# Designing a minibinder against a Bacillales maltose acetyltransferase domain

A tyrosine lies on one of the strands of the target, a maltose acetyltransferase domain-containing protein from Bacillales, with histidines and a methionine nearby. This surface was the site for an 80-residue helical minibinder. All structures and binding effects reported here came from prediction, and none was measured.

Target sequence: MLTEKEKMLQGAMYNPSDVQLAHDRMISKLMTRRYNNLLEDEVNARCKLIKEIFGTTGEHIHVEANIRVDYGYNIHVGENFYSNHDLTILDGASVTIGDNWMIAPGVKIGNNVVIASGAVVTKDIPDNAVVAGIPATVIRQIK

Starting binder: IKEEAEEIKKEAEDLQKQFPSANYEEVKKIVEEMKKVAKEIFALQDKANKEDDDSVSAEEIYELAKQIDDLFVKLEEALQ

Computed backbone of the complex, before any changes:
Amino acid sequence: MLTEKEKMLQGAMYNPSDVQLAHDRMISKLMTRRYNNLLEDEVNARCKLIKEIFGTTGEHIHVEANIRVDYGYNIHVGENFYSNHDLTILDGASVTIGDNWMIAPGVKIGNNVVIASGAVVTKDIPDNAVVAGIPATVIRQIK
Amino acid sequence: IKEEAEEIKKEAEDLQKQFPSANYEEVKKIVEEMKKVAKEIFALQDKANKEDDDSVSAEEIYELAKQIDDLFVKLEEALQ
Repeated sequence: MLTEKEKMLQGAMYNPSDVQLAHDRMISKLMTRRYNNLLEDEVNARCKLIKEIFGTTGEHIHVEANIRVDYGYNIHVGENFYSNHDLTILDGASVTIGDNWMIAPGVKIGNNVVIASGAVVTKDIPDNAVVAGIPATVIRQIK
Repeated sequence: IKEEAEEIKKEAEDLQKQFPSANYEEVKKIVEEMKKVAKEIFALQDKANKEDDDSVSAEEIYELAKQIDDLFVKLEEALQ
């Protein structure tokens, strides 16, 4: 029998009220609160903590505070990731992002999203989307 | 997953070549400058890490991040 977390990680329907998933979201909120309270001159601490919040990253990542995520560990970004302030990623399902891309201030990214390498994201991205280009636009839906 | 992202990038680039925006060359220039500034930030992060001293690079990173903010404003204008 699959746990609700196993269902989520496999992309299946799941109950977000599950106790383990609620706990995971609480841990993520604690980590993002720590991230958002780091001072502007805490360069190494920012780099280290964002790599612990996201599921996978490349070597170079820069994310302006504040950030908001659901789980964190469903977010997979490539190399040379730059995001401006007030990024929201609702990673209730996988969010996969290629290399060398940039996000404008205040962008909200839904779940089950793929963002192509080199994309420059200037607007919110809906759930279940593949986006690409400059500016990034939805080029297909994910079922 | 990474291979799929690279295939999608090529598809989008092919589509953009068919229907460039009126300001395509200006947009391209702004984005290349953004990438250049971001790489400078990454190099300064590497320096702070090697020296194990956050303050070494912090002011320079702050100023470069402001340049990227300005470049996003220019990009939004060019995309109109």

In the starting model, the binder's second helix laid Met34, Ala38, Ile41 and Phe42 across the target's Met102, Tyr82, His62 and His60, while its Gln45 hydrogen-bonded to the target's Ile61 backbone and His62. The third helix brought Ile68 and Phe72 against the target's Met102, and Asp54 against the target's Val43 and Asn44. Each variant was made by changing the current lead, initially this starting binder, and was compared with it.

## Glutamate in place of Asn49, arginine in place of Ala65, glutamate in place of Lys66

The model suggested that these changes left affinity about where it was. On the third helix, Ala65 had only grazed the target, whereas arginine formed salt bridges with the target's Glu40 and Glu64. Exposed ion pairs often gain little over hydration, which may explain the lack of benefit. Glu49 kept its backbone hydrogen bond to the target's Asn44, and position 66 stayed clear of the interface.

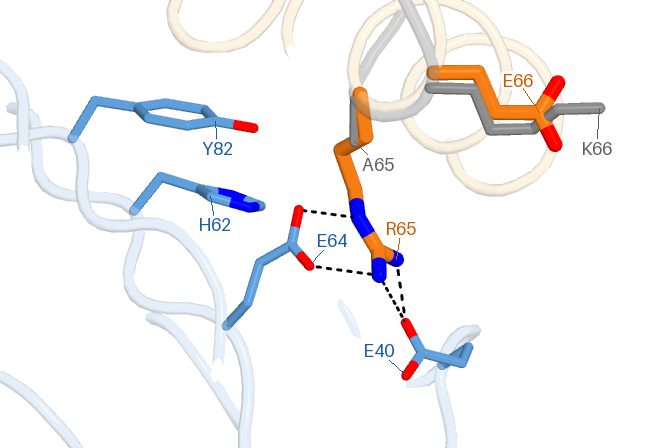
Arginine in place of Ala65 and glutamate in place of Lys66, with the target's Glu40, His62, Glu64 and Tyr82; old side chains are gray, new ones orange and target residues blue. These views use one predicted model apiece and draw its polar contacts as dashes; some don't hold up in repeat predictions, and the text doesn't count them.

## Isoleucine in place of Phe42, histidine in place of Ile61, methionine in place of Ile68

Under these changes, the predicted interface became far weaker, and the binder could not be placed reliably. Its Phe42 had rested on the target's His60, Ile61 and Asn80, its Ile61 on Val43, and its Ile68 on Tyr82 and Met102. Reshaping so much hydrophobic surface probably spoiled the fit, though no single change could be blamed.

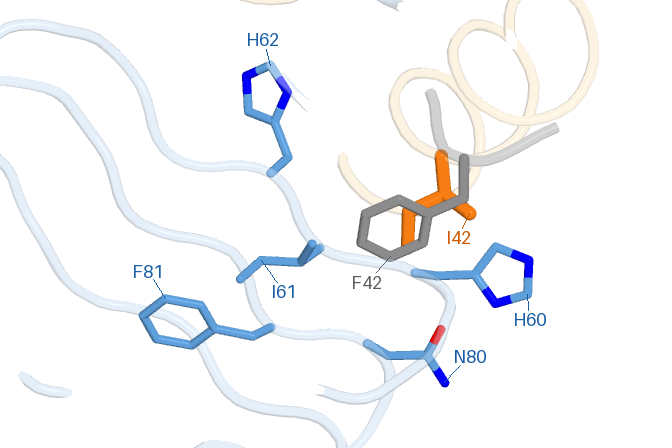
Isoleucine in place of Phe42, with the target's His60, Ile61, His62, Asn80 and Phe81.

## Glycine in place of Ile1, glutamine in place of Glu11

What this pair produced was essentially unaltered predicted binding. Neither original residue had held the target, and Gln11, on the first helix, merely brushed the target's Ile139. The binder's Gln45 lost its bond to the target's His62, as it had in the first variant, again without evident cost.

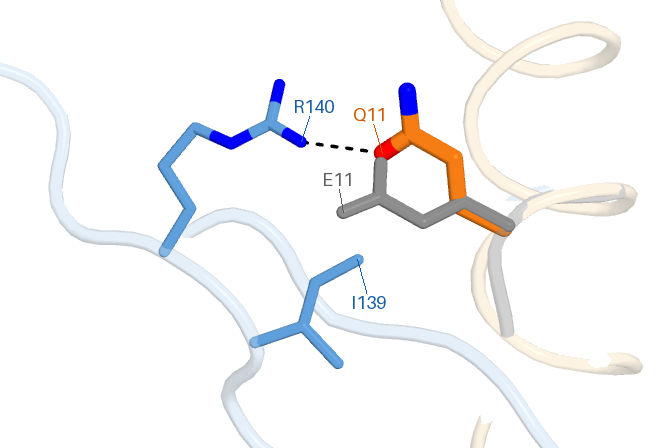
Glutamine in place of Glu11, with the target's Ile139 and Arg140.

## Methionine in place of Gln45, threonine in place of Asp69

Versus the current lead, this variant was predicted to be the weaker binder. Thr69 preserved the hydrogen bond to the target's Asn84. Met45 still lay against the target's Val43 and Cys47 but, lacking an amide, bonded to neither His62 nor the Ile61 backbone. Since the His62 bond had seemed dispensable, the backbone bond was the likelier loss to matter.

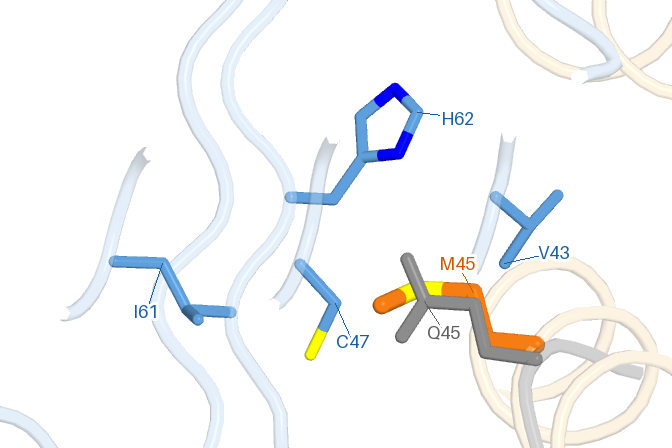
Methionine in place of Gln45, with the target's Val43, Cys47, Ile61 and His62.

## Glycine in place of Ile1, alanine in place of Val31

The model suggested that these changes raised affinity, and both were carried forward in a new lead. On the second helix, Val31 had touched the target's Val120 and Ile134, whereas alanine touched only Ile134. The binder's Val27 now also reached Ile134, and its Lys35 met the target's Met102 and hydrogen-bonded to the Gly118 backbone. The smaller side chain may have let the helix settle closer. Gly1 made no contact and had brought no gain earlier, which pointed to Ala31 without isolating it.

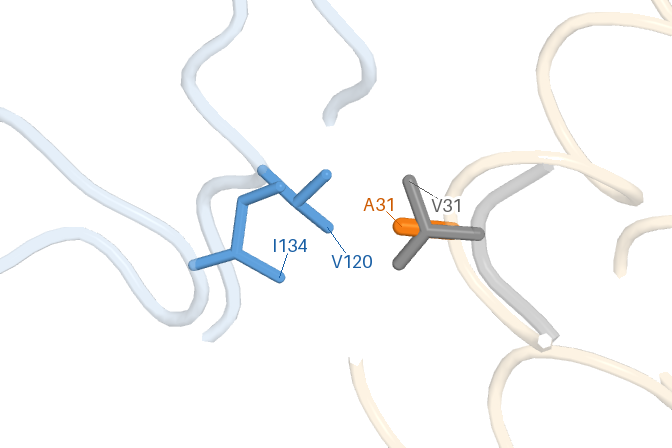
Alanine in place of Val31, with the target's Val120 and Ile134.

## Glutamate in place of Asn49, glutamine in place of Asp53, isoleucine in place of Ala58

Under these changes, the modelled interface became neither stronger nor weaker. In the lead's model, the loop residue Asp53 hydrogen-bonded to the target's Val43 and Asn44. Glutamine kept only the Val43 backbone bond, and Glu49 also loosened from Asn44. Ile58 extended alanine's contact with the target's Asp41 to Glu40, perhaps offsetting those losses.

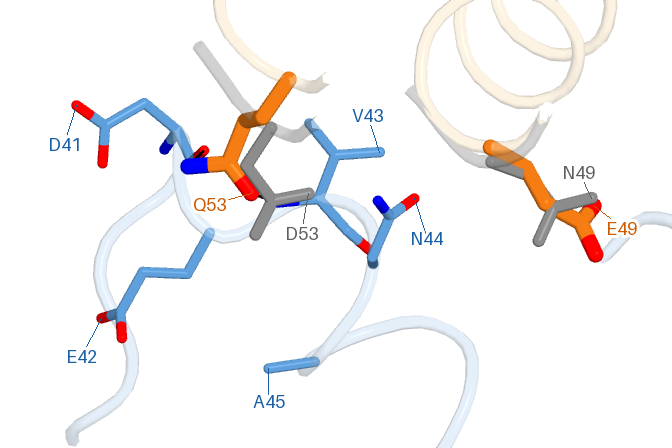
Glutamine in place of Asp53 and glutamate in place of Asn49, with the target's Asp41 through Ala45.

## Phenylalanine in place of Met34, isoleucine in place of Phe42, glutamate in place of Asp53

What these changes produced was much weaker predicted binding. Glu53 still bonded to the target's backbone around Asn44, but Ile42 no longer reached the target's Ile61. Phe34 added the target's Val120 to its Met102 contact, while the binder's Ala31 and Lys35 lost their hold. Bulk at position 34 may have lifted the helix, although Ile42, present in both severe losses so far, was equally suspect.

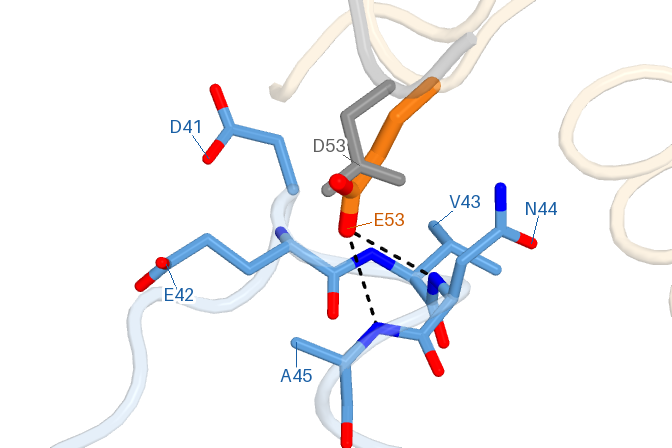
Glutamate in place of Asp53, with the target's Asp41 through Ala45.

## Leucine in place of Gln45, proline in place of Ile68

Versus the current lead, this variant was computed to be by far the weaker binder, and it yielded no trustworthy complex. Leucine could not supply glutamine's bond to the target's Ile61 backbone. Proline removed the side chain that had covered the target's Tyr82 and Met102, and probably distorted the third helix as well.

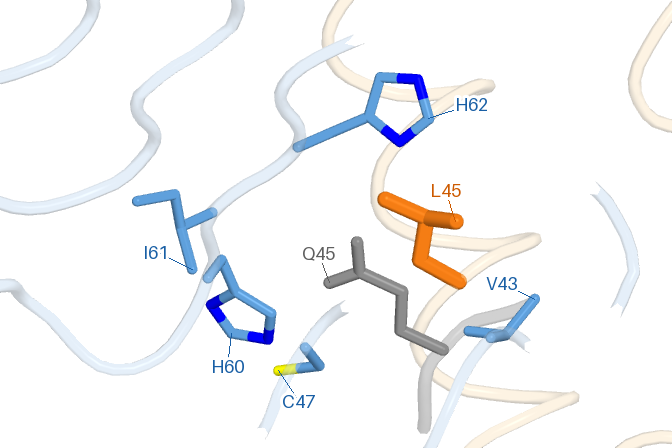
Leucine in place of Gln45, with the target's Val43, Cys47, His60, Ile61 and His62.

## Glutamine in place of Phe42, tyrosine in place of Gln45

The model suggested that this pair left affinity far lower than before. Gln42 hydrogen-bonded to the target's Asn80 and Tyr45 to its His62, but both lost touch with its Ile61. The binder's Ala38 and Lys35 also left the target's Tyr82 and Met102. The new polar bonds evidently could not make up for a poorly seated helix.

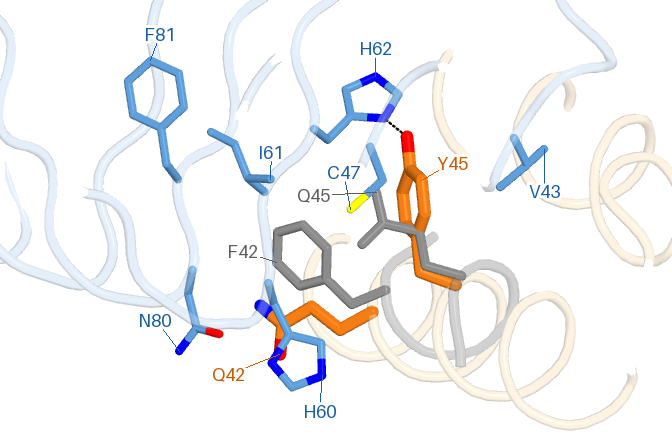
Tyrosine in place of Gln45 and glutamine in place of Phe42, with the target's Val43, Cys47, His60 through His62, Asn80 and Phe81.

## Lysine in place of Glu4, methionine in place of Glu11, leucine in place of Phe42

Under these changes, the predicted interface became weaker. Lys4 made no contact, and Met11 traded a salt bridge with the target's Arg140 for contact with Ala132 and Ile139. Leu42 kept phenylalanine's partners and added the target's His62, but the binder's Asp46 lost its hydrogen bond to the target's His60. A flat ring may suit this histidine-lined patch better than a branched chain.

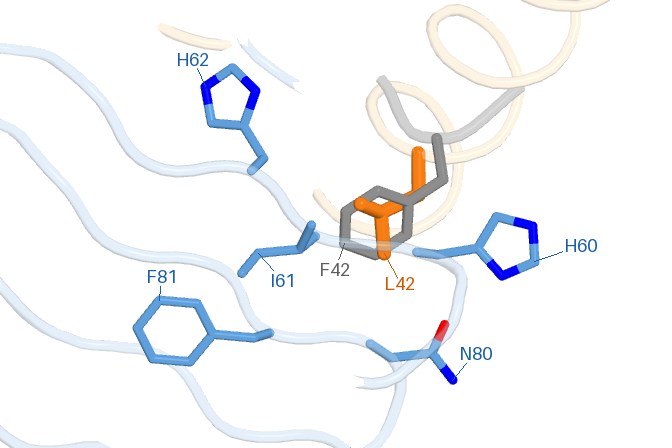
Leucine in place of Phe42, with the target's His60, Ile61, His62, Asn80 and Phe81.

## Lysine in place of Ile8, leucine in place of Glu76

What this pair produced was no real change in predicted binding. Position 8 gave up a glancing contact with the target's Ile139 and Arg140, and Leu76 gained one with the target's Thr122. The salt bridge from the binder's Glu11 to Arg140 disappeared too, suggesting that it had contributed little.

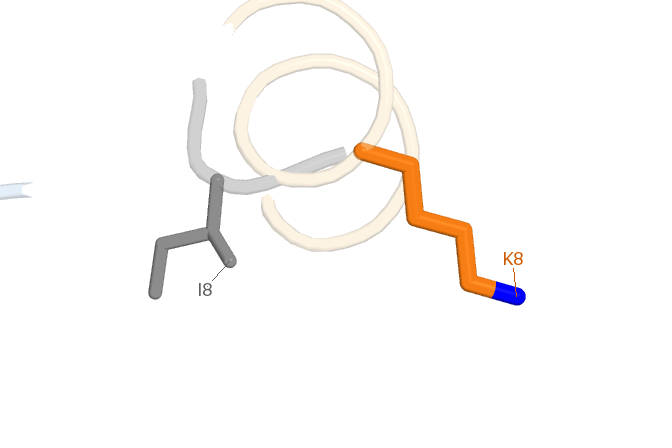
Lysine in place of Ile8, with the old binder laid onto the new pose and no target residue near enough to draw.

## Leucine in place of Asp69, isoleucine in place of Phe72

Versus the current lead, this variant was expected to bind more weakly. Leu69 lay against the target's Asn84 and Pro105 but could not form aspartate's hydrogen bond to Asn84. Phe72 had spanned the target's Met102, Ile103, Ala104 and Val120, whereas isoleucine reached only Ala104 and Pro105. Either the lost bond or the reduced hydrophobic cover could have been responsible.

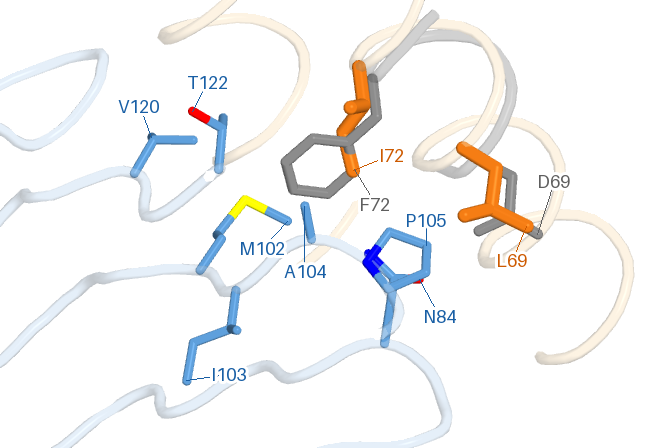
Isoleucine in place of Phe72 and leucine in place of Asp69, with the target's Asn84, Met102 through Pro105, Val120 and Thr122.

## Phenylalanine in place of Glu4, glutamine in place of Ile8

The model suggested that affinity stayed about where it was. Both first-helix residues had only skimmed the target near Arg140, and neither replacement engaged it. The binder's Glu11 again lost its salt bridge without apparent penalty.

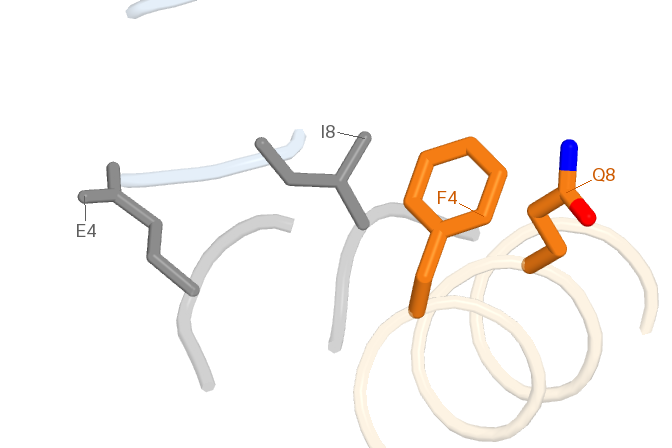
Glutamine in place of Ile8 and phenylalanine in place of Glu4, with the old binder laid onto the new pose and no target residue near enough to draw.

## Glutamate in place of Ile8, tyrosine in place of Phe42, isoleucine in place of Asp53

Under these changes, the computed interface was about as strong as before. Glu8 and Ile53 made no lasting contact, so Asp53's bonds appeared expendable. Tyr42 stayed on the target's His60 and Asn80 but not its Ile61. Ile42 had shown the same contacts in a far poorer variant, which suggested that the aromatic ring mattered more than reaching Ile61.

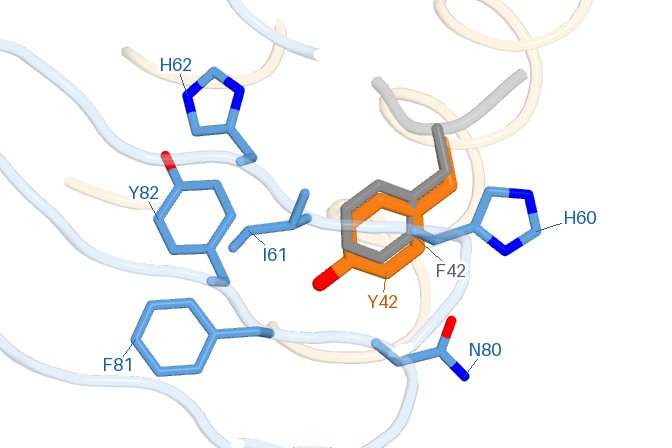
Tyrosine in place of Phe42, with the target's His60 through His62 and Asn80 through Tyr82.

## Aspartate in place of Glu7, leucine in place of Tyr24, glutamate in place of Asn49

What these changes produced was tighter predicted binding, and all three passed into a new lead. The contacts did not explain the gain. Positions 7 and 24 were off the interface before and after, and Glu49 kept its backbone bond to the target's Asn44 while approaching the like-charged Glu59. The binder's Gln18 newly touched the target's Thr137, so a subtle shift of the first helix was possible.

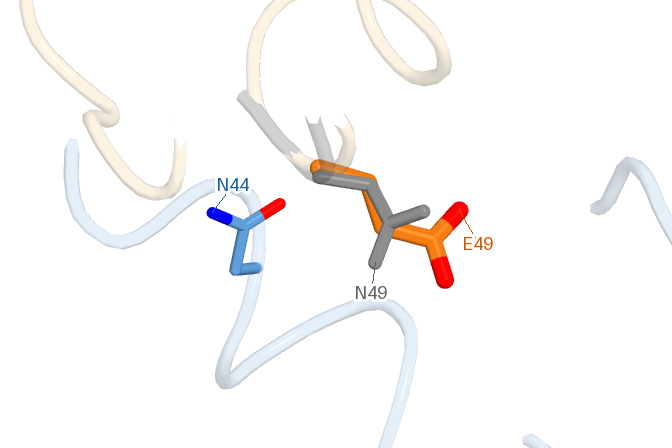
Glutamate in place of Asn49, with the target's Asn44.

## Isoleucine in place of Met34, valine in place of Gln45

Versus the current lead, this variant was predicted to be the weaker binder. Ile34 remained on the target's Met102, although the binder's Ile68 slipped off it. Val45 touched the target's Val43 and Cys47 but, like methionine and tyrosine before it, made no bond to the Ile61 backbone. That recurring loss was a plausible cause, though two β-branched residues may also have strained the helix.

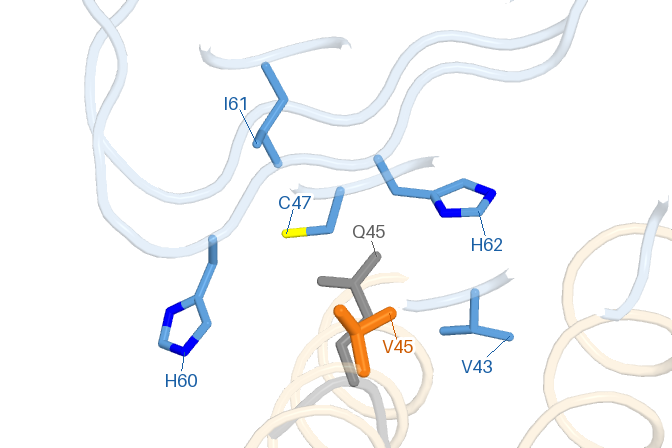
Valine in place of Gln45, with the target's Val43, Cys47, His60, Ile61 and His62.

## Lysine in place of Glu60, serine in place of Ala65

The model suggested that this pair left affinity essentially unchanged. The binder's position 60 stayed away from the target, and Ser65, like alanine, only grazed the target's Glu64 and Tyr82. The current lead was retained.

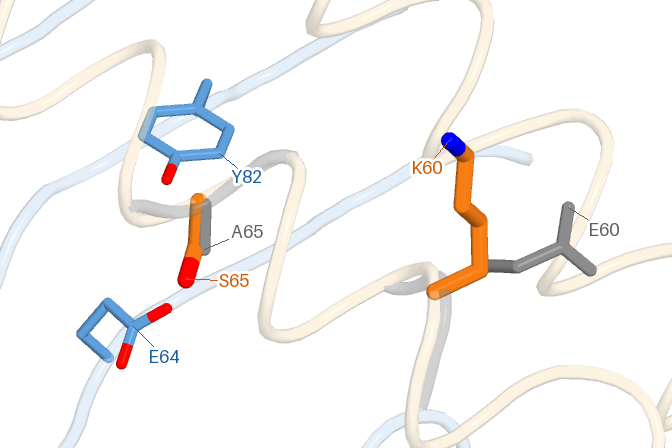
Serine in place of Ala65 and lysine in place of Glu60, with the target's Glu64 and Tyr82.

## The final design

The best design combined Gly1, Asp7, Leu24, Ala31 and Glu49. It was predicted to bind better than the starting binder, with a confidently modelled interface.

Final binder: GKEEAEDIKKEAEDLQKQFPSANLEEVKKIAEEMKKVAKEIFALQDKAEKEDDDSVSAEEIYELAKQIDDLFVKLEEALQ

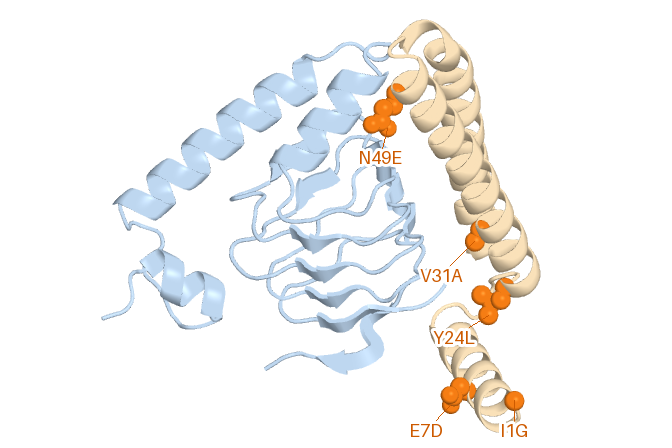
The whole final complex, with the target pale blue, the binder pale orange and side chains that differ from the start as orange spheres.

## What the target asks of a binder

The predictions favored a largely hydrophobic face on the second and third helices, secured by well-placed hydrogen bonds. Because changes always came in groups, each preference remains an inference. Binder position 42 did best with phenylalanine or tyrosine against the target's His60 and Asn80, and position 45 with glutamine bonded to the target's Ile61 backbone. Met34, Ile68 and Phe72 covered the target's Met102 region and were best left intact. A small residue was favored at position 31, beside the target's Ile134, and a hydrogen-bonding one at position 69, facing its Asn84.

Binder positions 4, 8, 53 and 65 tolerated varied side chains, and peripheral salt bridges brought no evident predicted gain. The changes to avoid were non-aromatic residues at 42, hydrophobic or aromatic replacements at 45, proline within the third helix, and probably added bulk at 34 or a smaller side chain at 72.